The target is a bacterial acyl carrier protein: MRMSIEADLGRFICSEVVPEGGVTRGEALISSGKVDSLGLLQILGYIEQNYGVTLLASGNPKDFESIHTLSAAILRARTRSV

The starting binder is a nanobody, numbered sequentially along its chain: QVQLVESGGGLVQAGGSLRLSCAASGLTGSPYIMGWFRQAPGKEREFVAAISRTGFTIYADSVKGRFTISRDNSKNTQYLQMNSLKPEDTAVYYCAARARRPNSPGSLVNYWGQGTQVTVSS

Predicted complex (target, then binder):
Amino acid sequence: MRMSIEADLGRFICSEVVPEGGVTRGEALISSGKVDSLGLLQILGYIEQNYGVTLLASGNPKDFESIHTLSAAILRARTRSV
Amino acid sequence: QVQLVESGGGLVQAGGSLRLSCAASGLTGSPYIMGWFRQAPGKEREFVAAISRTGFTIYADSVKGRFTISRDNSKNTQYLQMNSLKPEDTAVYYCAARARRPNSPGSLVNYWGQGTQVTVSS
């Protein structure tokens, strides 16, 4: 069964990045303090490995605000490559 | 009590190589991610390289192709192989790891080493 990008990111983040309390899809990641620079590197590395998208070089920090905005950024990057 | 200890820093001529090591002690499990940051005098600390416990790696553009990060999970140790060194690589290099707190394993904490000096002369 294939998971949505949001569901997959949510699972990864809650198991590997923020295992102590988890996060919801719209919840702020960085401004809440739940994800710091190392946590963000975990997320961006996972995205590159599993979706082939390099967001680390992105100039838009708003893309990193939540699981939802990260998912949208992945979709935009994959569409742009067509 | 968790400690990260860097070693392998020093003085090297441009074009040379150094291998940094970072050993983590006091942890009860493998770090979720380990990495290196560096800070040159008068500059902000910058990301260099990171490696996850599953093996994916991330590099800053300025070091891609020259630096290689690796880790040995059995020793909770990471290594940074630095080749083709340039004077602009001169900095204090800090080891970092994100891992579970030994006395409260539901909590993740970032641990930092005290840094090791790398100086590249021309």
């Amino acid at each position: 069964m294939r998971m949505s990008i949001e569901a997959d990111l949510g699972r990864f983040i809650c198991s590997e990045v923020v295992p102590e309390g988890g996060v919801t899809r719209g919840e702020a990641l960085i401004s809440s303090g739940k994800v710091d620079s190392l946590g963000l590197l975990q997320i961006l590395g996972y995205i590159e490995q599993n979706y082939g998208v390099t967001l680390l070089a992105s100039g838009n920090p708003k893309d990193f605000e939540s699981i939802h905005t990260l998912s949208a950024a992945i979709l935009r990057a994959r569409t742009r490559s067509v | 009590q968790v400690q990260l200890v860097e070693s392998g820093g020093g003085l090297v001529q441009a074009g040379g190589s150094l291998r940094l090591s970072c050993a983590a002690s006091g942890l009860t499990g493998s770090p979720y991610i380990m990495g290196w940051f560096r800070q040159a005098p008068g500059k902000e600390r910058e990301f260099v390289a990171a490696i996850s416990r599953t093996g994916f790696t991330i590099y800053a553009d300025s070091v891609k192709g020259r630096f290689t990060i690796s880790r040995d999970n059995s020793k909770n140790t990471q290594y940074l192989q630095m080749n083709s060194l340039k004077p602009e690589d001169t900095a204090v290099y800090y080891c970092a790891a994100r891992a579970r707190r030994p006395n409260s394993p539901g909590s993740l904490v970032n641990y930092w080493g005290q840094g090791t000096q790398v100086t590249v002369s021309s």

Nothing here is measured in a lab: the structures are computed, and each outcome is a model's judgment of the predicted interface.

## Variant 1

The binder receives arginine in place of Tyr32 (CDR1), lysine in place of Arg53 (CDR2), and, in CDR3, serine in place of Gly106 and leucine in place of Asn110. Tyr32 rests against the target's Glu16, while Asn110 hydrogen-bonds to its Asp36 and touches its Leu38. The other two contribute little contact.

The variant underperforms the starting design in silico and has no reliable docked structure. Leucine's side chain cannot hydrogen-bond to Asp36, which may contribute.

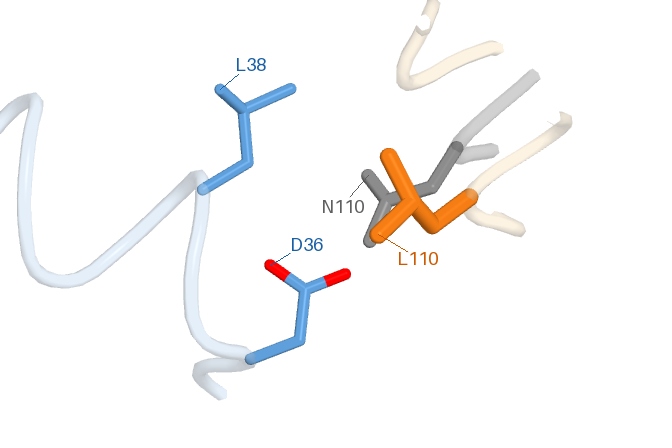
Leucine in place of Asn110, near the target's Asp36 and Leu38, with the old side chain gray, the new one orange and target residues blue. Here and below, any dashes link polar atoms that lie close in one sampled model; a bond that most other predictions lack is treated as absent in the text.

## Variant 2

Methionine goes in place of Ile58, a CDR2 residue lying against the target's Leu41 and Leu56.

In silico, this outperforms the starting design and becomes the current lead. Met58 contacts the target's Leu41 and Gly45. Its flexible, unbranched chain probably fits the shallow helix surface that glycine leaves exposed.

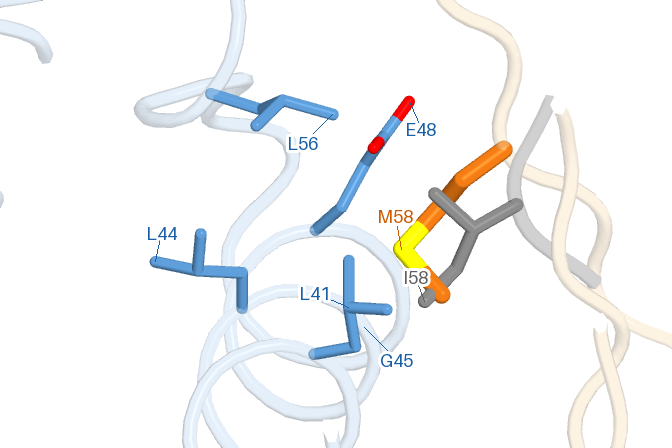
Methionine in place of Ile58, with the target's Leu41, Gly45 and Leu56.

## Variant 3

Here tyrosine goes in place of Phe56, leucine in place of Arg98 and leucine in place of Gly106. Phe56 covers the target's Glu48 and Gln49, and Gly106 only grazes the target. Arg98, in CDR3, forms a salt bridge with the target's Asp36, hydrogen-bonds to its Gln42 and Val17 backbone, and lies across its Leu38 and Gly39.

The combination underperforms the current lead by a wide margin in silico, with no dependable placement. Losing arginine's polar network is a plausible cause, though not isolated here.

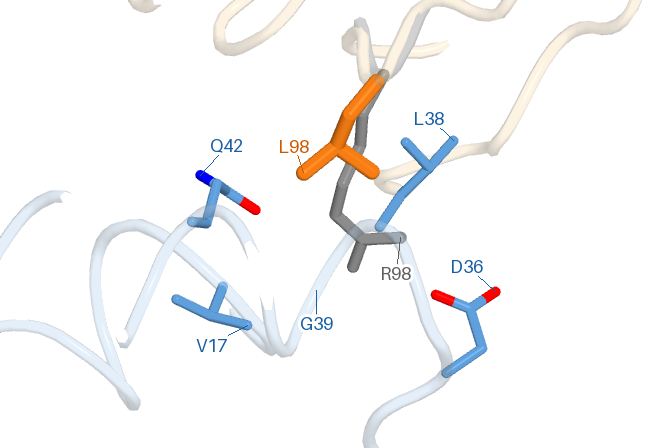
Leucine in place of Arg98, overlaid on the earlier pose, with the target's Val17, Asp36 and Gln42.

## Variant 4

This variant has asparagine in place of Ser52, methionine in place of Gly106 and isoleucine in place of Leu108. Ser52, in CDR2, has no consistent partner. In CDR3, Gly106 brushes the target's Pro19 and Glu20, and Leu108 contacts its Val17 and Pro19.

It outperforms the current lead in silico, and all three substitutions carry forward. Asn52 hydrogen-bonds to the target's Gln49, Ile108 meets its Glu16 and Pro19, and Met106 remains peripheral. Asparagine's longer reach may help, but the credit is shared.

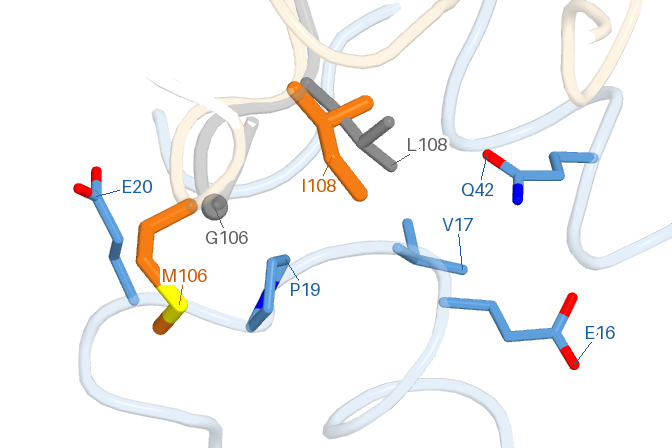
Isoleucine in place of Leu108 and methionine in place of Gly106, with the target's Glu16, Pro19 and Glu20.

## Variant 5

The substitutions are serine in place of Asn52, leucine in place of Arg98 and tryptophan in place of Ser107. Asn52 bonds to the target's Gln49, Arg98 holds its network around the target's Asp36, and Ser107 skims the target's Glu20.

The result underperforms heavily in silico, and its position on the target is uncertain. Giving up polar contacts in both CDR2 and CDR3 could explain this.

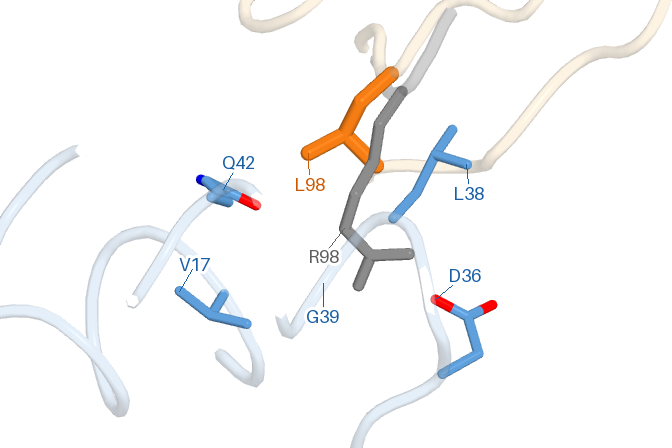
Leucine in place of Arg98, superimposed on the earlier pose, near the target's Asp36, Leu38 and Gln42.

## Variant 6

Serine goes in place of Asn110, which hydrogen-bonds to the target's Asp36 and touches its Leu38.

This variant outperforms the current lead in silico and replaces it. Ser110 keeps the hydrogen bond. The target's Leu38 loses contact with binder positions 96, 110 and 112 but gains Ile33, and the binder's Tyr32 leaves the target's Gln42. A smaller donor may let the surfaces settle differently, though the contacts do not clearly explain the gain.

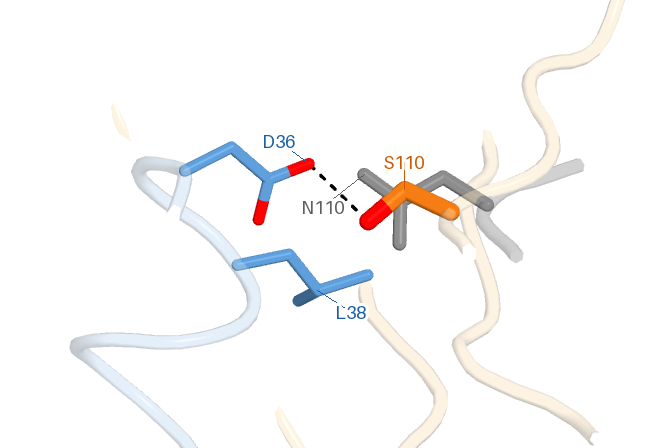
Serine in place of Asn110, beside the target's Asp36 and Leu38.

## Variant 7

The binder takes isoleucine in place of Asn52, glycine in place of Phe56, phenylalanine in place of Arg98 and histidine in place of Arg100. On the target, Asn52 and Phe56 engage the helix around Gln49, Arg98 pairs with Asp36, and Arg100 lightly touches Ser15 and Pro19.

In silico it underperforms severely, yielding no trustworthy complex. Two contact patches probably suffer at once.

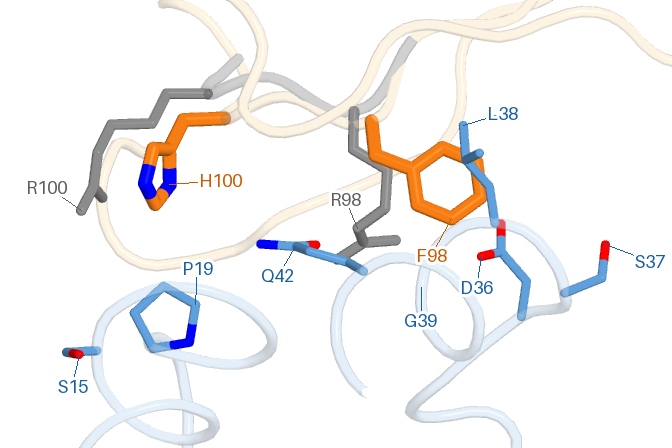
Phenylalanine in place of Arg98 and histidine in place of Arg100, overlaid on the earlier pose, with the target's Ser15, Pro19 and Asp36.

## Variant 8

Asparagine in place of Arg98 is the sole change, at the residue linking the target's Val17, Asp36 and Gln42.

On its own, this makes the design greatly underperform in silico, without a reliable pose. Polarity is apparently not enough: asparagine lacks both the charge to pair with Asp36 and the length to span these partners.

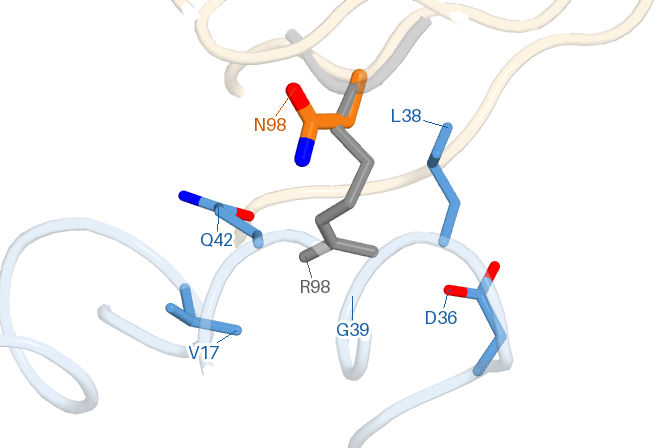
Asparagine in place of Arg98, overlaid on the earlier pose, with the target's Val17, Asp36 and Gln42.

## Variant 9

CDR1 receives proline in place of Tyr32 and tryptophan in place of Ile33, while CDR3 receives aspartate in place of Ser107 and tyrosine in place of Ser110. On the target, Tyr32 touches Glu16, and Ile33 meets Leu38, Leu41 and Gln42. Ser107 and Ser110 hydrogen-bond to the target's Glu20 and Asp36, respectively.

The set underperforms markedly in silico and finds no convincing placement. Aspartate may repel Glu20, and the large rings may crowd the interface.

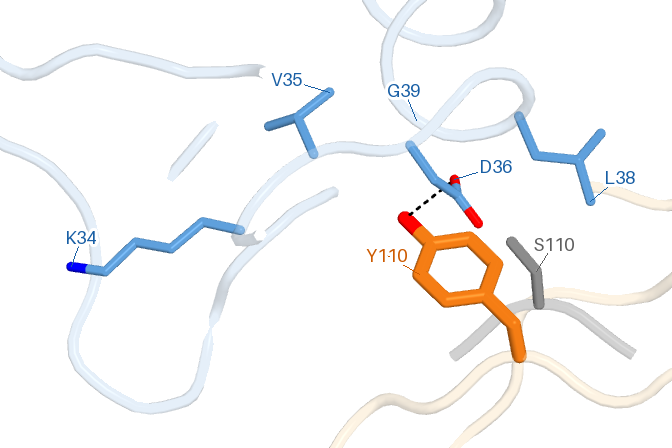
Tyrosine in place of Ser110, near the target's Asp36 and Leu38.

## Variant 10

This variant combines isoleucine in place of Gly29, alanine in place of Pro31, phenylalanine in place of Ile33 and glycine in place of Ala99. Only Ile33 has regular target partners: Leu38, Leu41 and Gln42.

It outperforms in silico, becoming the current lead with all four substitutions. Phe33 keeps the same partners, and the other three still make no consistent contact. The binder's Arg53 gains a salt bridge to the target's Glu16 as Tyr32 and Ile108 leave that residue. The binder's Ala96 regains the target's Leu38, and Arg100 hydrogen-bonds to the target's Ser15 backbone. The ring may cover the leucines better, but altered loop shape could matter as much.

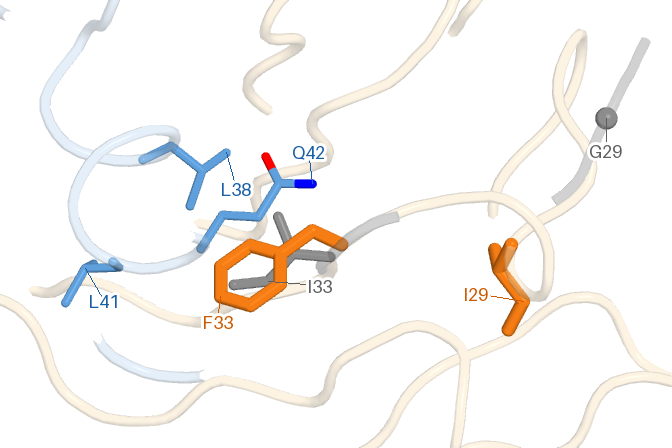
Phenylalanine in place of Ile33 and isoleucine in place of Gly29, with the target's Leu38, Leu41 and Gln42.

## Variant 11

Glutamine goes in place of Phe56, whose ring lies over the target's Glu48 and Gln49.

The design underperforms the current lead in silico. Gln56 retains only Gln49, the binder's Thr54 loses its hydrogen bond to that residue, and Met58 leaves the target's Leu44. A broad ring seems to support this part of CDR2 better than a flexible amide.

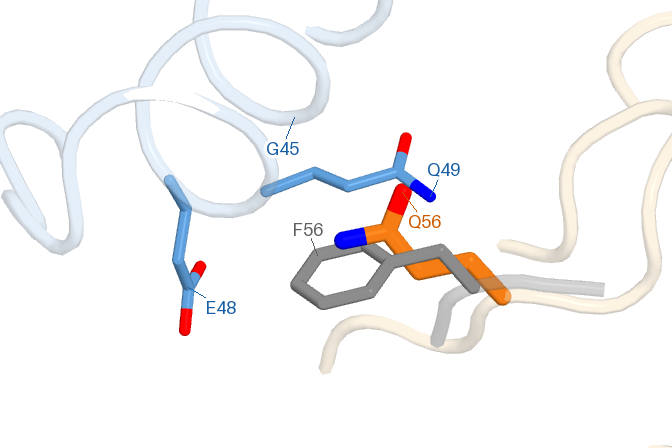
Glutamine in place of Phe56, beside the target's Glu48 and Gln49.

## Variant 12

Here we have tyrosine in place of Asn52, methionine in place of Arg100, asparagine in place of Ser107 and arginine in place of Ile108. The first three original residues hydrogen-bond to the target's Gln49, Ser15 backbone and Glu20, respectively, and Ile108 rests on its Pro19.

In silico the variant underperforms by a large margin. Tyr52 bonds to the target's backbone at Gln42 and Tyr46, and Arg108 does so at Ser15 and Glu16. However, Met100 and Asn107 make little contact, and the binder's Thr54, Phe56 and Met58 each lose a partner. The new bonds apparently cannot offset the disturbed fit.

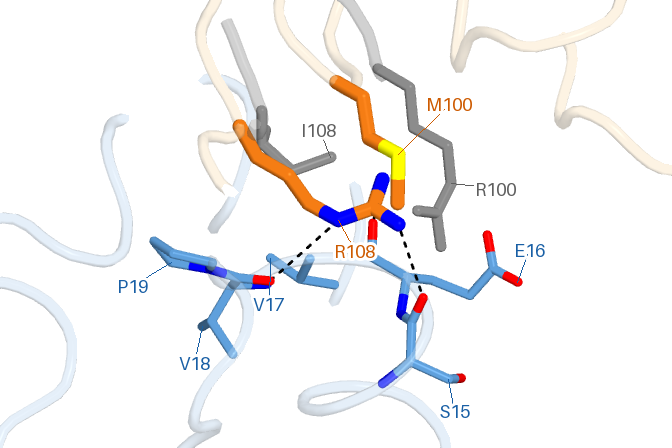
Arginine in place of Ile108 and methionine in place of Arg100, along the target's Ser15 to Pro19.

## Variant 13

Valine goes in place of Ala96, a CDR3 residue touching the target's Leu38.

This substitution underperforms in silico. Val96 still meets Leu38, but the binder's Met106 loses the target's Pro19. Space is probably tight here, so extra bulk may shift the loop.

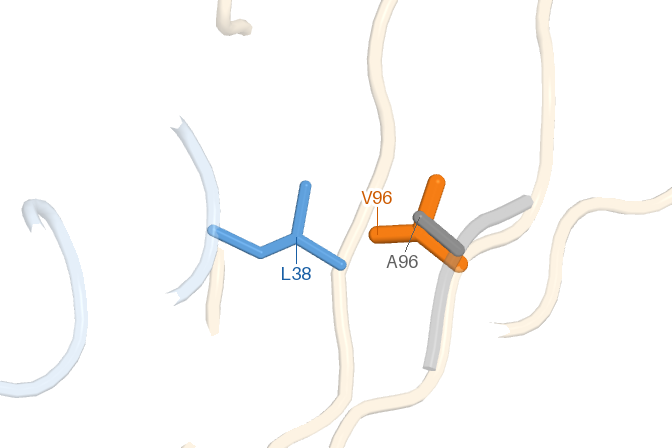
Valine in place of Ala96, against the target's Leu38.

## Variant 14

The changes are tyrosine in place of Thr54, serine in place of Phe56, tyrosine in place of Arg98 and valine in place of Ile108. On the target, Thr54 and Phe56 engage Gln49, Arg98 pairs with Asp36, and Ile108 touches Pro19.

Together they underperform badly in silico, leaving the docking unresolved. Losing the ring at 56 and the arginine at 98, each costly before, is a likely explanation.

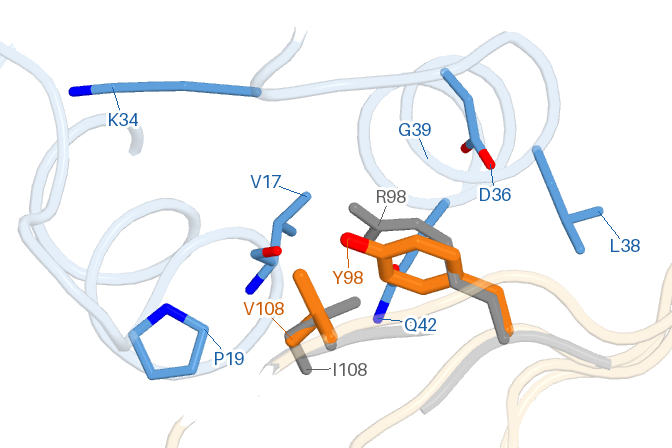
Tyrosine in place of Arg98 and valine in place of Ile108, overlaid on the earlier pose, with the target's Pro19, Asp36 and Gln42.

## Variant 15

The binder gets arginine in place of Phe33, glycine in place of Ala96, methionine in place of Arg100 and arginine in place of Ser110. Phe33 and Ala96 meet the target's Leu38, while Arg100 and Ser110 bond to its Ser15 backbone and Asp36, respectively.

It strongly underperforms in silico, with no credible pose. Burying a charge against the target's leucines may be part of the cost.

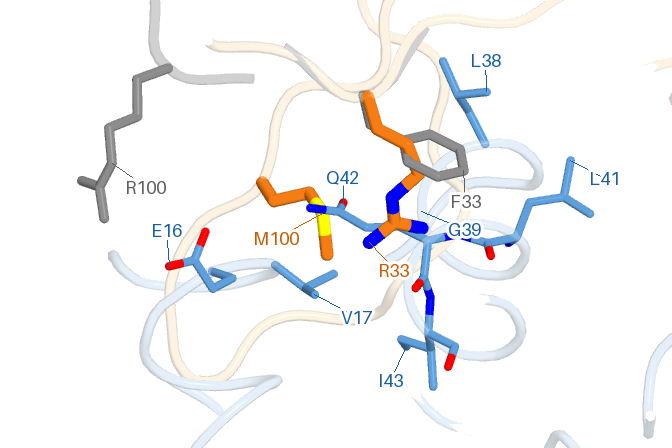
Arginine in place of Phe33 and methionine in place of Arg100, overlaid on the earlier pose, with the target's Leu38, Leu41 and Gln42.

## Variant 16

Tyrosine in place of Phe56 adds a hydroxyl to the ring covering the target's Glu48 and Gln49.

The variant roughly matches the current lead in silico and is not carried forward. Tyr56 keeps both partners and hydrogen-bonds to Glu48. That bond may merely replace bonds to water, leaving the ring as the useful feature.

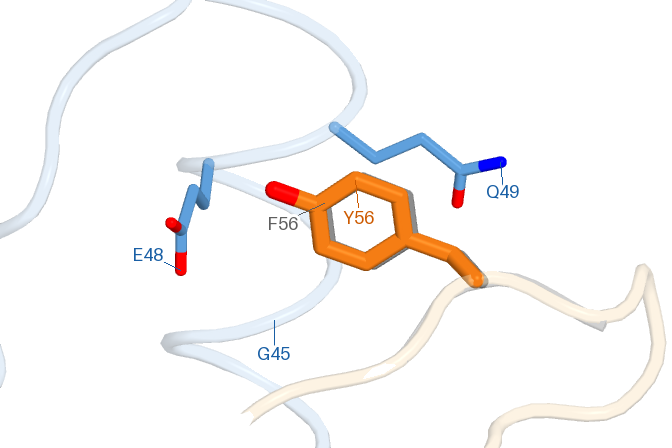
Tyrosine in place of Phe56, with the target's Glu48 and Gln49.

## Variant 17

Serine goes in place of Arg98, which reaches the target's Val17, Asp36, Leu38, Gly39 and Gln42.

The design underperforms sharply in silico. Ser98 retains Leu38 and a hydrogen bond to Gln42, but the salt bridge and backbone bond disappear. The binder's Arg100 and Met106 also leave the target's Pro19, although Ile108 gains its Glu16. Arginine's charge and reach again appear central.

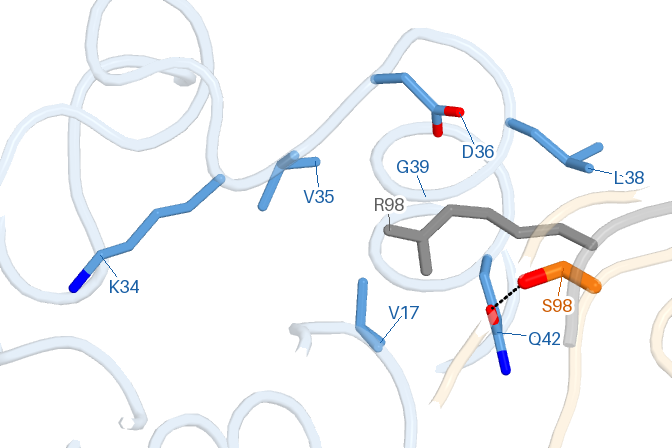
Serine in place of Arg98, with the target's Asp36, Leu38 and Gln42.

## Variant 18

This variant carries leucine in place of Asn52, leucine in place of Phe56, asparagine in place of Arg100 and alanine in place of Ser110. Phe56 covers the target's Glu48 and Gln49, and the others hydrogen-bond to its Gln49, Ser15 backbone and Asp36, respectively.

In silico, it underperforms substantially. Leu52 touches the target's Gly45 and Leu56 of the binder keeps the ring's partners, but Asn100 disengages and Ala110 only brushes the target. Nonpolar contact probably cannot replace the lost hydrogen bonds.

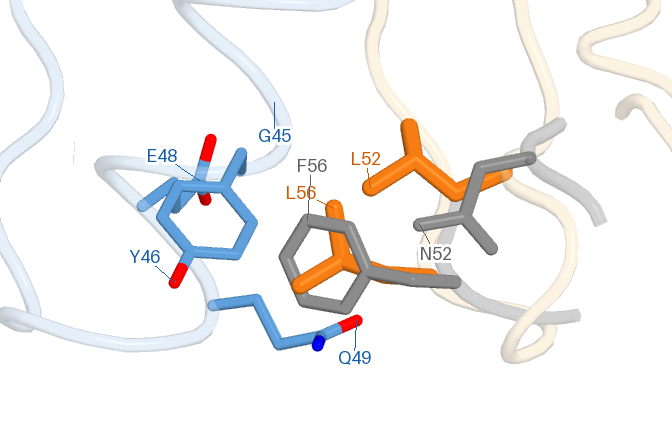
Leucine in place of both Phe56 and Asn52, near the target's Gly45, Glu48 and Gln49.

## Variant 19

The substitutions are arginine in place of Tyr59, arginine in place of Ala96 and isoleucine in place of Arg98. Tyr59 grazes the target's Leu56, Ala96 meets its Leu38, and Arg98 pairs with its Asp36.

The variant drastically underperforms in silico and cannot be docked reliably. An arginine at 96 evidently does not make up for the one lost at 98, and may crowd Leu38.

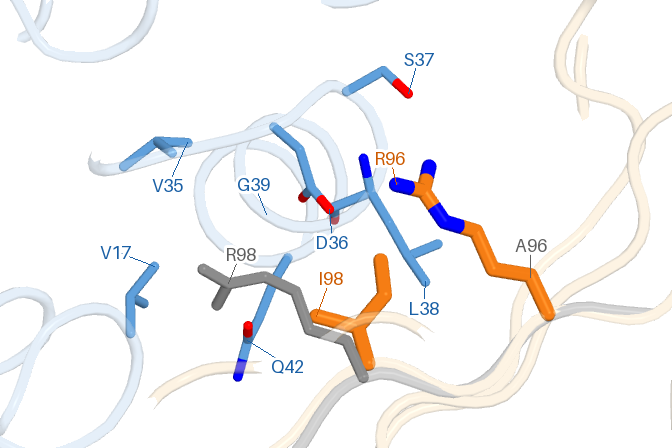
Isoleucine in place of Arg98 and arginine in place of Ala96, overlaid on the earlier pose, with the target's Asp36, Leu38 and Gln42.

## What the predictions favor

The best design is variant 10, which includes the substitutions from variants 2, 4 and 6. It far outperforms the starting design in silico, and its interface is predicted with confidence.

Its sequence is: QVQLVESGGGLVQAGGSLRLSCAASGLTISAYFMGWFRQAPGKEREFVAAINRTGFTMYADSVKGRFTISRDNSKNTQYLQMNSLKPEDTAVYYCAARGRRPNSPMSIVSYWGQGTQVTVSS

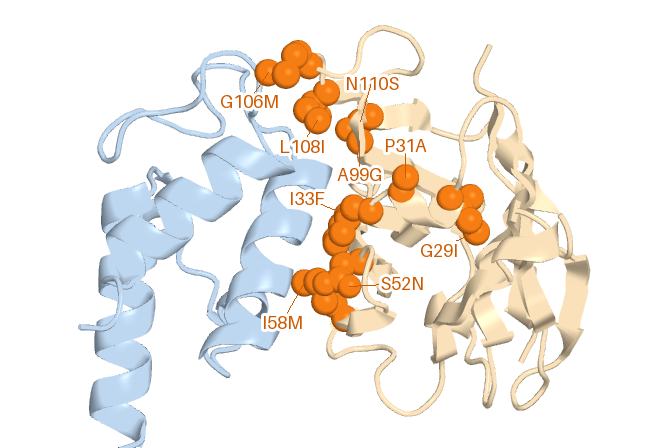
The final complex, with the target pale blue, the binder pale orange and side chains that differ from the start as orange spheres.

Above all, the predictions favor arginine at binder position 98, where one long, charged side chain links the target's Val17, Asp36 and Gln42. Every variant replacing it underperforms greatly.

The target's Leu38, Leu41 and Leu44 call for nonpolar cover, supplied by the binder's Phe33, framework Phe37 and Phe47, Met58 and a small Ala96. Methionine is favored over isoleucine at 58, and an aromatic ring at 56 suits the target's Glu48 and Gln49.

Around this core, a small hydrogen-bond donor at binder position 110 suits the target's Asp36. The best design also pairs Asn52 and Thr54 with the target's Gln49, Arg53 with its Glu16, Arg100 with its Ser15 backbone and Ser107 with its Glu20, while Met106 and Ile108 cover its Pro19. These roles are less certain, since none is tested alone.

The predictions argue against replacing Arg98, enlarging Ala96 or exchanging the ring at 56 for glutamine. More tentatively, they discourage putting charge against the leucine patch or giving up the surrounding hydrogen bonds.